Q: The target is a DUF669 domain-containing protein from Pseudomonadota: MSYFDFNDANEQSSFDLIPKGTLVRVRMTIRPGGFDDASQGWTGGYATRNDNTGSVYLNCEFVVMEGEYARRKMWSLIGLHSPKGPEWANMGRAFVKAILNSARGVHPGDASPQAQNARRIAGFADLDGIEFLGKVDWEKDQNGQDKAVIKQAIQPDHKDYAALMGAARAPVPSTTTPNAYAQATGRAPVTGRPSWAQ

The starting minibinder is: MELTEEQEEKAIKVSRRLVEGFVEVNKEKYAGKELIARFSQVGSQVMIVLSDKDDEDNVLDIIFIPIKLVLQDKGLDVRQFLN

Co-folded model of the target and the binder:
């Protein structure tokens, strides 16, 4: 039996990274931190509190679902609270809003009751396993090495959204008259609510 | 706040030095662990996420430092930013 030997290979670094700006369909999962605060709506044990600093966050993993980088994993945090000010939590709320718009096919400017409802969750369980179109960014570590992360969700107002979120998942048209647009995009016809599971 | 490439490089260099000081002040807490830090901008602050290098989603500490102080780099003492 032959084998390939990788002992002389370089360490994985920036040349193995998913290129910055790449659009990838990802599934986000949350590493449970066991922290709840019902007064904030933080339930289900999804949040993590850093007891030393008082920071609260969602510890998230993003897995690329398809394409050239399928199965690649990225990690980042979604901020819920910082004792040093509101900026981290505000960014975290903005990111979750974009994730929901991306996952549910809601245009960011859409203020209809249906769009507003699509931007609500009952709890963090609704985010655990959510799939959306992410944009790869890079962060640096203390050695100057780049690390790939997801900090942006690409929403339906982006020119490439429909092709990247819809085309790989479009059902084959049937003879029973399903709406071809709804099947190609995974959205229910003319309801304004996106659905891949309906 | 948009940073130039030069400002970004400076912010990372200064942040690395501050992390080294933070770890030294808290060395008993981190005894036996190899750490990795990730740097990002959060509005007007640099966020530093300290993790176990062998398990990067095992977050040990999160530090926020005003970006203006990092870019000035005038005698910063990590103890000013301890919680």
């Amino acid at each position: 039996m032959s084998y390939f030997d990788f002992n002389d290979a370089n360490e994985q670094s920036s040349f193995d990274l998913i290129p910055k700006g790449t659009l990838v369909r990802v599934r986000m999962t949350i590493r449970p931190g066991g922290f709840d605060d019902a007064s904030q709506g933080w339930t289900g044990g999804y949040a993590t509190r850093n007891d030393n600093t008082g920071s609260v966050y969602l510890n998230c993993e993003f897995v690329v679902m398809e394409g050239e980088y399928a199965r690649r994993k990225m990690w980042s945090l979604i901020g819920l609270h910082s004792p040093k000010g509101p900026e981290w939590a505000n960014m975290g709320r903005a990111f979750v809003k974009a994730i929901l718009n991306s996952a549910r096919g809601v245009h960011p400017g859409d203020a209809s009751p249906q769009a507003q409802n699509a931007r609500r969750i009952a709890g963090f369980a609704d985010l655990d396993g959510i799939e959306f179109l992410g944009k790869v960014d890079w962060e640096k570590d203390q050695n100057g090495q780049d690390k790939a992360v997801i900090k942006q969700a690409i929403q339906p107002d982006h020119k490439d959204y429909a092709a990247l979120m819809g085309a790989a998942r479009a059902p084959v048209p049937s003879t029973t008259t399903p709406n071809a647009y709804a099947q190609a995009t995974g959205r229910a016809p003319v309801t304004g609510r996106p659905s891949w599971a309906q | 706040m948009e940073l130039t490439e030069e400002q970004e490089e400076k912010a990372i260099k200064v942040s690395r030095r501050l992390v080294e000081g933070f770890v030294e002040v808290n060395k008993e807490k981190y005894a036996g662990k190899e750490l990795i830090a990730r740097f990002s901008q959060v509005g007007s602050q640099v966020m530093i996420v300290l993790s176990d290098k062998d398990d990067e989603d095992n977050v040990l500490d999160i530090i926020f430092i005003p970006i203006k102080l990092v870019l000035q780099d005038k005698g910063l003492d990590v103890r000013q930013f301890l919680n």

A: Every structure and change in binding described here is predicted, not measured.

Q: Is the binder variant with Phe39Asp and Glu56Tyr worth synthesizing for tighter binding?

A: No, it is predicted to bind worse. Position 39, in the binder's first strand, keeps its backbone hydrogen bond with target Lys140 but stops packing against target Asp141 and Gln142. At loop position 56, a salt bridge to target Lys147 becomes simple packing. Either loss could outweigh the hydrogen bonds gained elsewhere, and the starting design remains the incumbent.

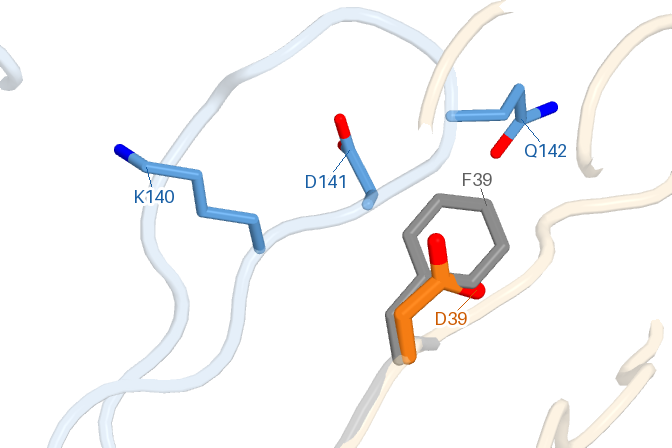
Phe39Asp beside target Lys140, Asp141 and Gln142, with the old side chain gray, the new one orange and target residues blue. Here and below, any dashes link polar atoms that lie close in one sampled model; the text follows the consensus of the predictions, so the two can differ.

Q: Does the variant with Val42Leu and Glu56Leu retain less affinity than the incumbent?

A: Yes, far less is predicted. In the incumbent, first-strand Val42 rests against target Glu87, Trp88 and Met91, and Glu56 pairs with target Lys147. Leucine cannot make that salt bridge, but the variant has no reliable placement on the target, so its contacts cannot explain the drop.

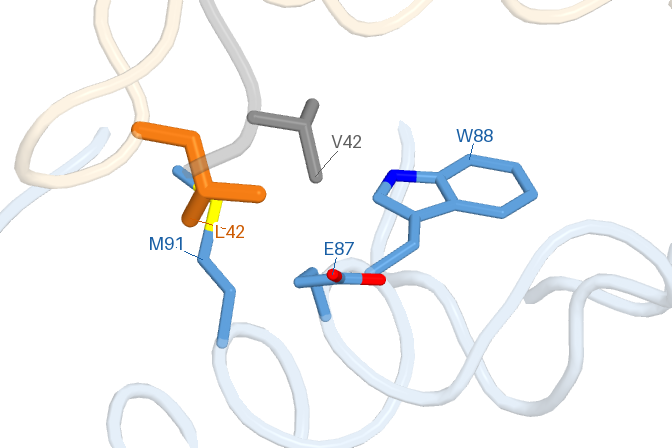
Val42Leu with target Glu87, Trp88 and Met91.

Q: Tell me whether Glu20Lys with Asp57Gln affects binding.

A: It seems to: predicted binding improves, making this the incumbent. In a binder loop, Asp57 forms a salt bridge with target Arg31. Gln57 instead hydrogen bonds to Arg31, engages target Asn59 more fully and reaches target Trp75, as binder Glu56 now does too. A longer, neutral side chain may suit this patch. Position 20, in the first helix, has no stable contact either way, though its charge reversal could contribute.

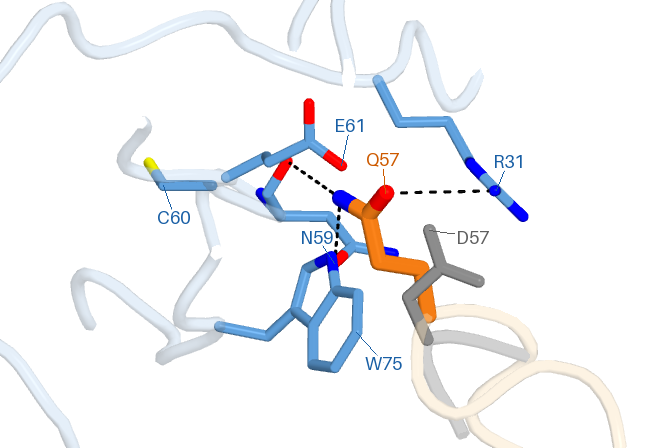
Asp57Gln with target Arg31, Asn59 and Trp75.

Q: Is adding Leu3Val and Gln57Val worth a synthesis?

A: Probably not; computed binding looks unchanged, so the incumbent stays. Loop position 3 has no lasting target contact before or after. Val57 gives up glutamine's side-chain hydrogen bonds, yet packs against target Arg31 and Trp75 and bonds through its backbone to target Arg31 and Asn59. That suggests the amide is dispensable, although contacts also shift along the binder's first helix.

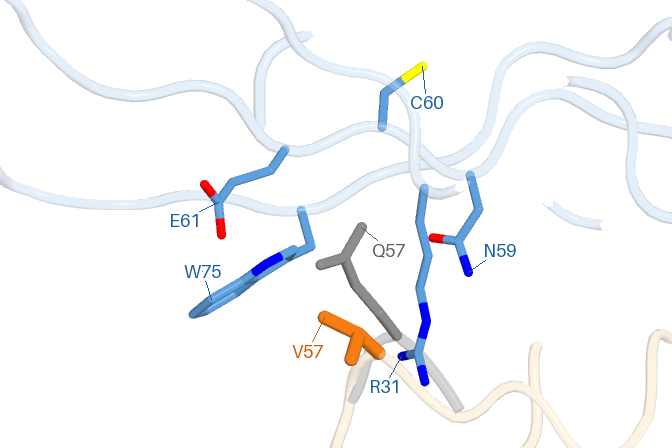
Gln57Val with target Arg31, Asn59 and Trp75.

Q: Do Arg16Met and Arg38Phe leave less affinity than the incumbent has?

A: No, predicted affinity is about the same, and neither is kept. In the first helix, Met16 loses a hydrogen bond to the backbone of target Gln142 but lies against it and target Lys140. In the first strand, Phe38 loses one to the backbone of target Trp75, keeps touching target Lys147 and adds target Asp141. New packing may offset the lost bonds.

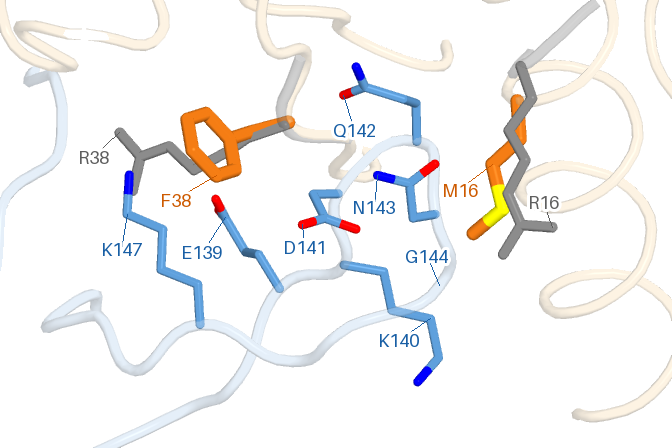
Arg38Phe and Arg16Met with target Lys140, Asp141, Gln142 and Lys147.

Q: Tell me whether Arg16Gln with Val42Trp changes binding.

A: It seems to: modelled binding improves, and both join the incumbent. Trp42 keeps valine's contacts with target Trp88 and Met91 and exchanges target Glu87 for Lys151. Its broad ring plausibly covers this largely nonpolar patch better. Gln16 hydrogen bonds to the target backbone at Asp141 as well as Gln142, where arginine bonds only to the latter. This step does not separate the two effects.

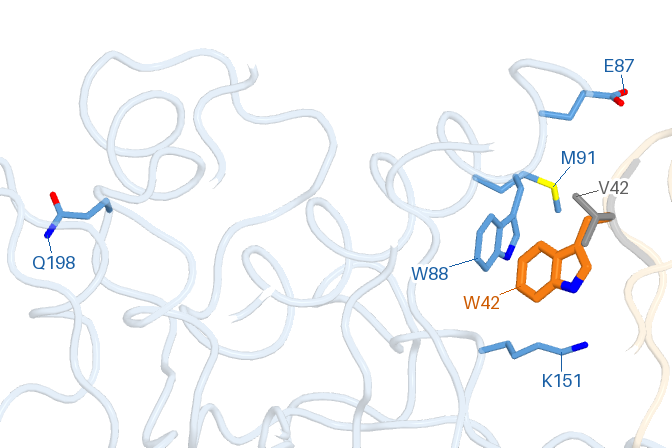
Val42Trp with target Glu87, Trp88, Met91 and Lys151.

Q: Would Trp42Ile with Ile62Trp be worth making?

A: No, it is expected to bind far worse. Ile42 holds on to target Met91 but loses target Trp88 and Lys151. In the third strand, Ile62 packs against target Asn50 and Tyr57, with a backbone hydrogen bond to target Thr53, whereas Trp62 meets target Ser82 and Lys84. Other contacts rearrange too, suggesting that shrinking one side chain and enlarging the other changes how the binder sits.

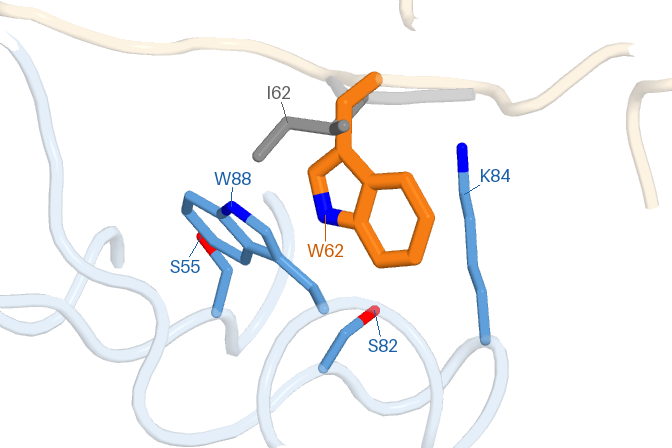
Ile62Trp, with the old binder laid onto the new pose, near target Ser55, Ser82, Lys84 and Trp88.

Q: Does the variant with Lys20Thr and Asn58Asp retain less affinity?

A: Yes, it is predicted to retain less. Binder Lys20 only grazes target Gln142, and Thr20 has no consistent contact. Loop position 58 stays at the fringe of target Arg31 with either residue. Both mutations make the binder more negative, which might matter, but such faint contacts do not explain the result.

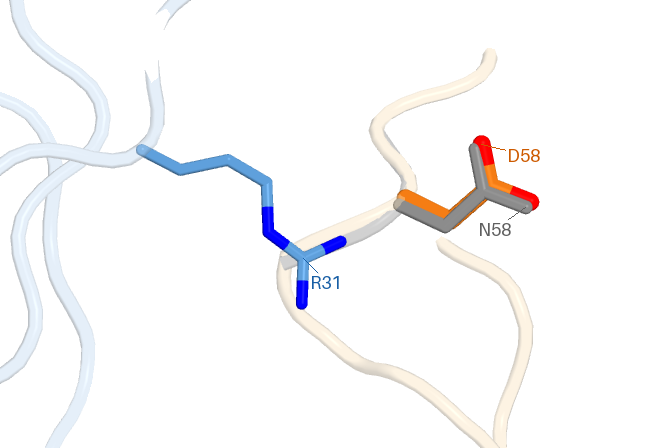
Asn58Asp with target Arg31.

Q: Do Leu35His and Gln45Asn affect binding?

A: They seem to: computed binding weakens. First-strand position 35 keeps its backbone hydrogen bond to target Gln142, and second-strand position 45 just brushes target Lys84 and Glu87 before and after. The contacts offer no explanation.

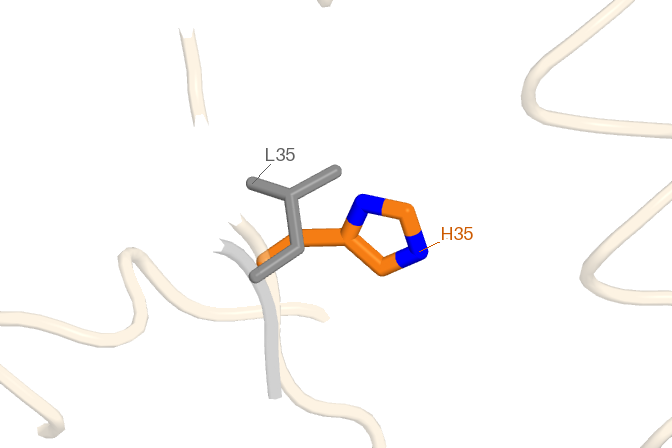
Leu35His, with no target residue close enough to be drawn.

Q: If I want tighter binding, should I synthesize Lys20His with Leu60Asn?

A: No, the prediction is weaker binding. His20 loses lysine's glancing contact with target Gln142, while third-strand position 60 remains marginal to target Asn50 and Asn52. Asparagine generally favors strands less than leucine does, so the cost might lie within the binder, but the interface shows no clear cause.

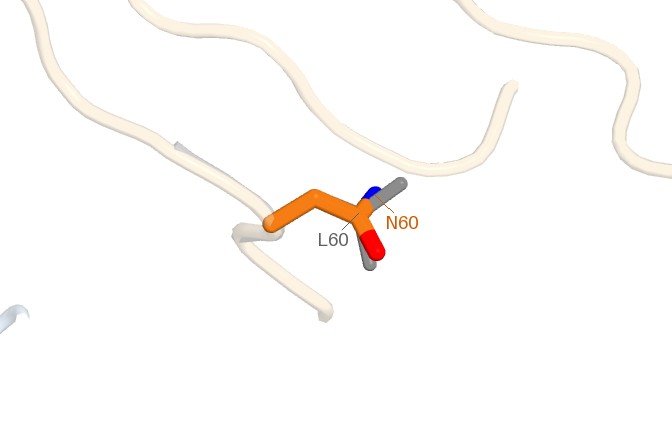
Leu60Asn, with no target residue near enough to appear.

Q: Does Met47Phe with Asn83Tyr hold less affinity than the incumbent?

A: Yes, it holds less in the predictions. Second-strand position 47 packs against target Trp88 with either side chain. At the binder's C-terminus, Tyr83 spreads over target Asn52, Thr53 and Lys84 but lacks asparagine's hydrogen bond to the Asn52 backbone. That loss may matter, or rigid phenylalanine may fit less well than flexible methionine.

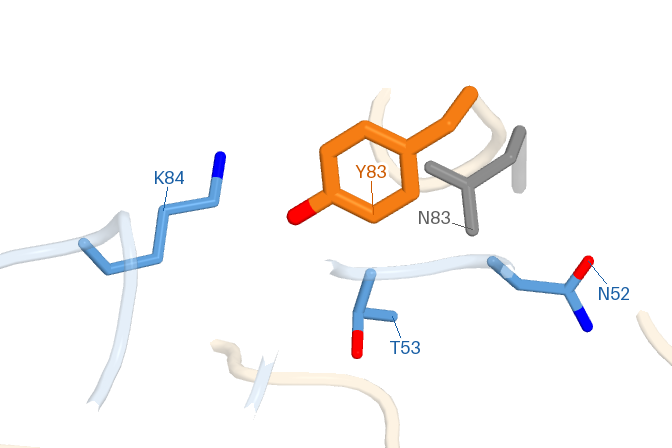
Asn83Tyr with target Asn52, Thr53 and Lys84.

Q: Tell me whether Val19Ser with Ile62Glu makes a difference.

A: It seems to: predicted binding improves, and the incumbent takes both. Where Ile62 packs against target Asn50 and Tyr57, Glu62 hydrogen bonds to target Asn50, Thr53 and Ser55, whose amide and hydroxyl groups are natural partners for a carboxylate. Some nearby contacts lapse. In the first helix, Ser19 touches target Gln142 as valine does, and binder Lys20 now settles against it too. Either mutation could supply the gain.

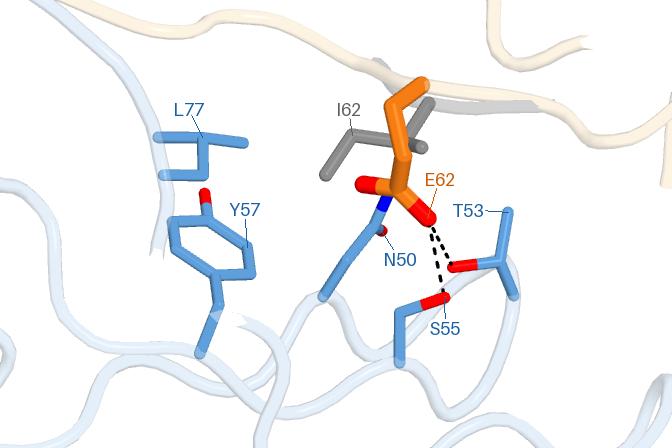
Ile62Glu with target Asn50, Thr53, Ser55 and Tyr57.

Q: Is the variant with Glu56Phe and Gln57Trp worth synthesizing?

A: No, it is computed to bind worse. Both rings lie against target Trp75, but Phe56 forfeits the salt bridge to target Lys147, and Trp57 loses hydrogen bonds to target Arg31 and the backbone of target Asn59. Farther away, binder Trp42 leaves target Trp88 and meets target Phe95. Two bulky rings in this loop may displace the binder as well as removing polar contacts.

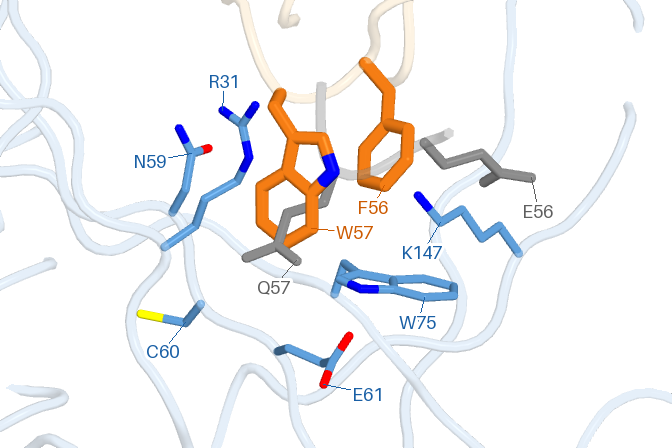
Gln57Trp and Glu56Phe with target Arg31, Asn59, Trp75 and Lys147.

Q: Does Gly43Leu with Glu62Trp retain less affinity?

A: Yes, predicted affinity is far lower. In the incumbent, loop residue Gly43 skims target Glu87 and Met91, while Glu62 bonds to target Asn50, Thr53 and Ser55. No trustworthy bound arrangement emerges for the variant. Both steps with tryptophan at 62 fare very poorly, hinting that it is too large, though replacing a flexible glycine could also strain the loop.

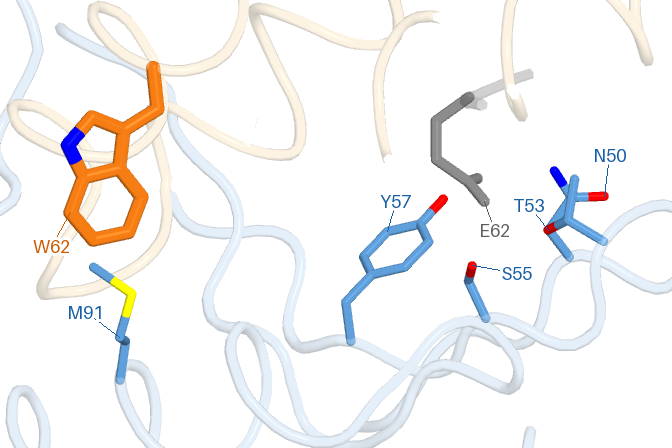
Glu62Trp, laid onto the earlier design's pose, near target Asn50, Thr53, Ser55 and Tyr57.

Q: Does Phe39Ser with Glu56Asp alter binding?

A: It appears to: modelled binding weakens. Asp56 preserves both the salt bridge to target Lys147 and the contact with target Trp75. Ser39 keeps the backbone bond to target Lys140 but no longer packs against it or target Asp141. Losing the ring is the likelier cause, echoing Phe39Asp, though neither step isolates it.

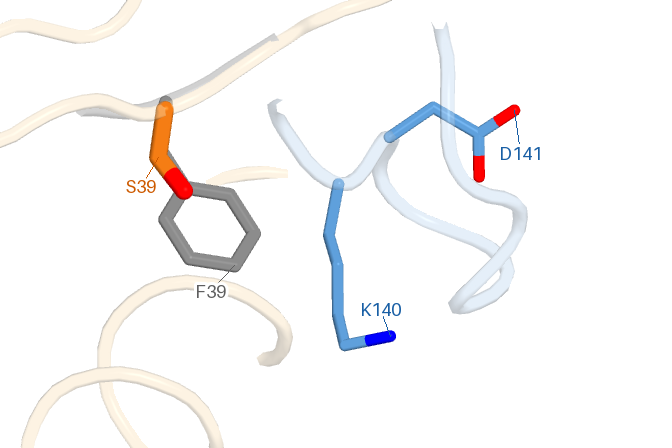
Phe39Ser with target Lys140 and Asp141.

Q: Would Asp61Arg with Glu62Leu be worth making for tighter binding?

A: Probably not; predicted binding is about level, and the incumbent stands. In the third strand, Arg61 loses aspartate's hydrogen bond to target Asn50. Leu62 replaces glutamate's hydrogen bonds with packing against target Asn50, Ser55 and Trp88. This site apparently accepts a medium-sized side chain of either polarity.

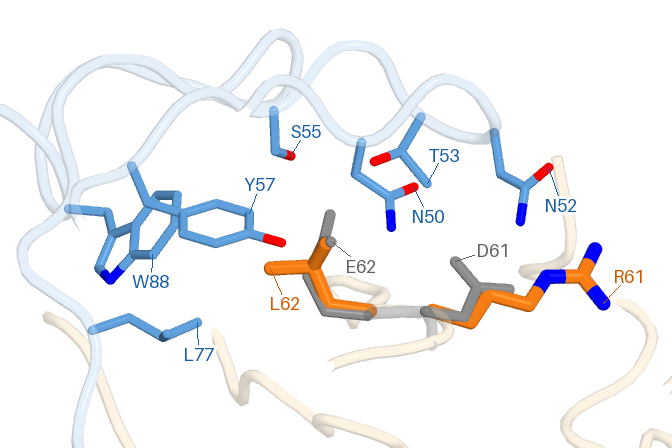
Glu62Leu and Asp61Arg with target Asn50, Asn52, Thr53, Ser55 and Trp88.

Q: Does Ser19Thr with Asp55Gln retain less affinity than the incumbent?

A: Yes, it is expected to retain less. Binder positions 19 and 20 both lose their packing against target Gln142, and neutral Gln55 gives up the loop's salt bridge to target Arg31. Either change could be responsible, and a new hydrogen bond from binder Gln57 to target Trp75 does not appear to compensate.

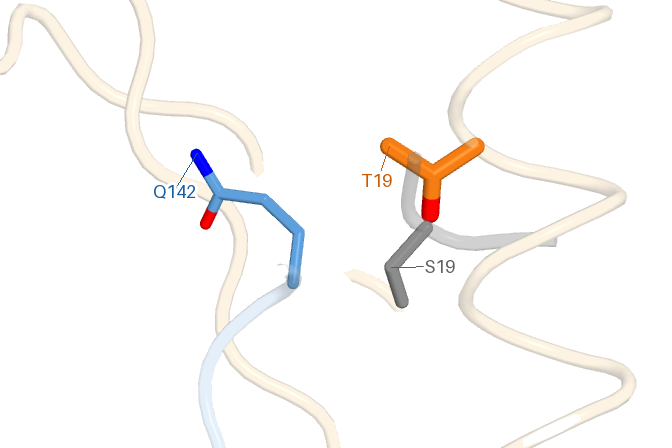
Ser19Thr with target Gln142.

Q: Which design comes out best overall?

A: The incumbent carrying Arg16Gln, Val19Ser, Glu20Lys, Val42Trp, Asp57Gln and Ile62Glu. It is predicted to bind far better than the start, with a confidently modelled interface.

Its sequence is: MELTEEQEEKAIKVSQRLSKGFVEVNKEKYAGKELIARFSQWGSQVMIVLSDKDDEQNVLDEIFIPIKLVLQDKGLDVRQFLN

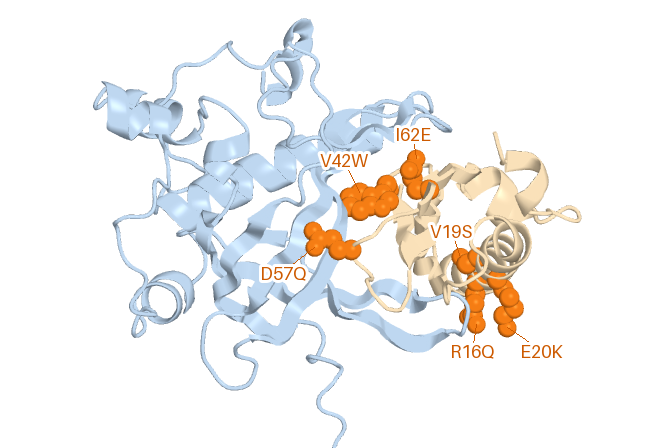
The final complex, with the target pale blue, the binder pale orange and side chains that differ from the start as orange spheres.

Q: What does this target want from a binder?

A: The predictions favor a first strand whose backbone, at binder Ala37 and Phe39, pairs with target Gln142 and Lys140. They favor an aromatic ring at 39, and tryptophan at 42 against target Trp88, Met91 and Lys151. Alongside, binder Gln16, Ser19 and Lys20 gather around target Gln142.

In the binder's loop, they favor acidic residues at 55 and 56, facing target Arg31 and Lys147, and a modest neutral residue at 57, glutamine or valine, against target Trp75. Binder position 62 suits a medium-sized side chain, either glutamate bonding to target Asn50, Thr53 and Ser55 or leucine packing nearby.

They disfavor small polar residues at 39, tryptophan at 62, and aromatic or nonpolar replacements for the acid at 56. Leucine and isoleucine at 42 also appear only in much poorer variants. Because every step pairs two mutations, each single-position preference remains an inference.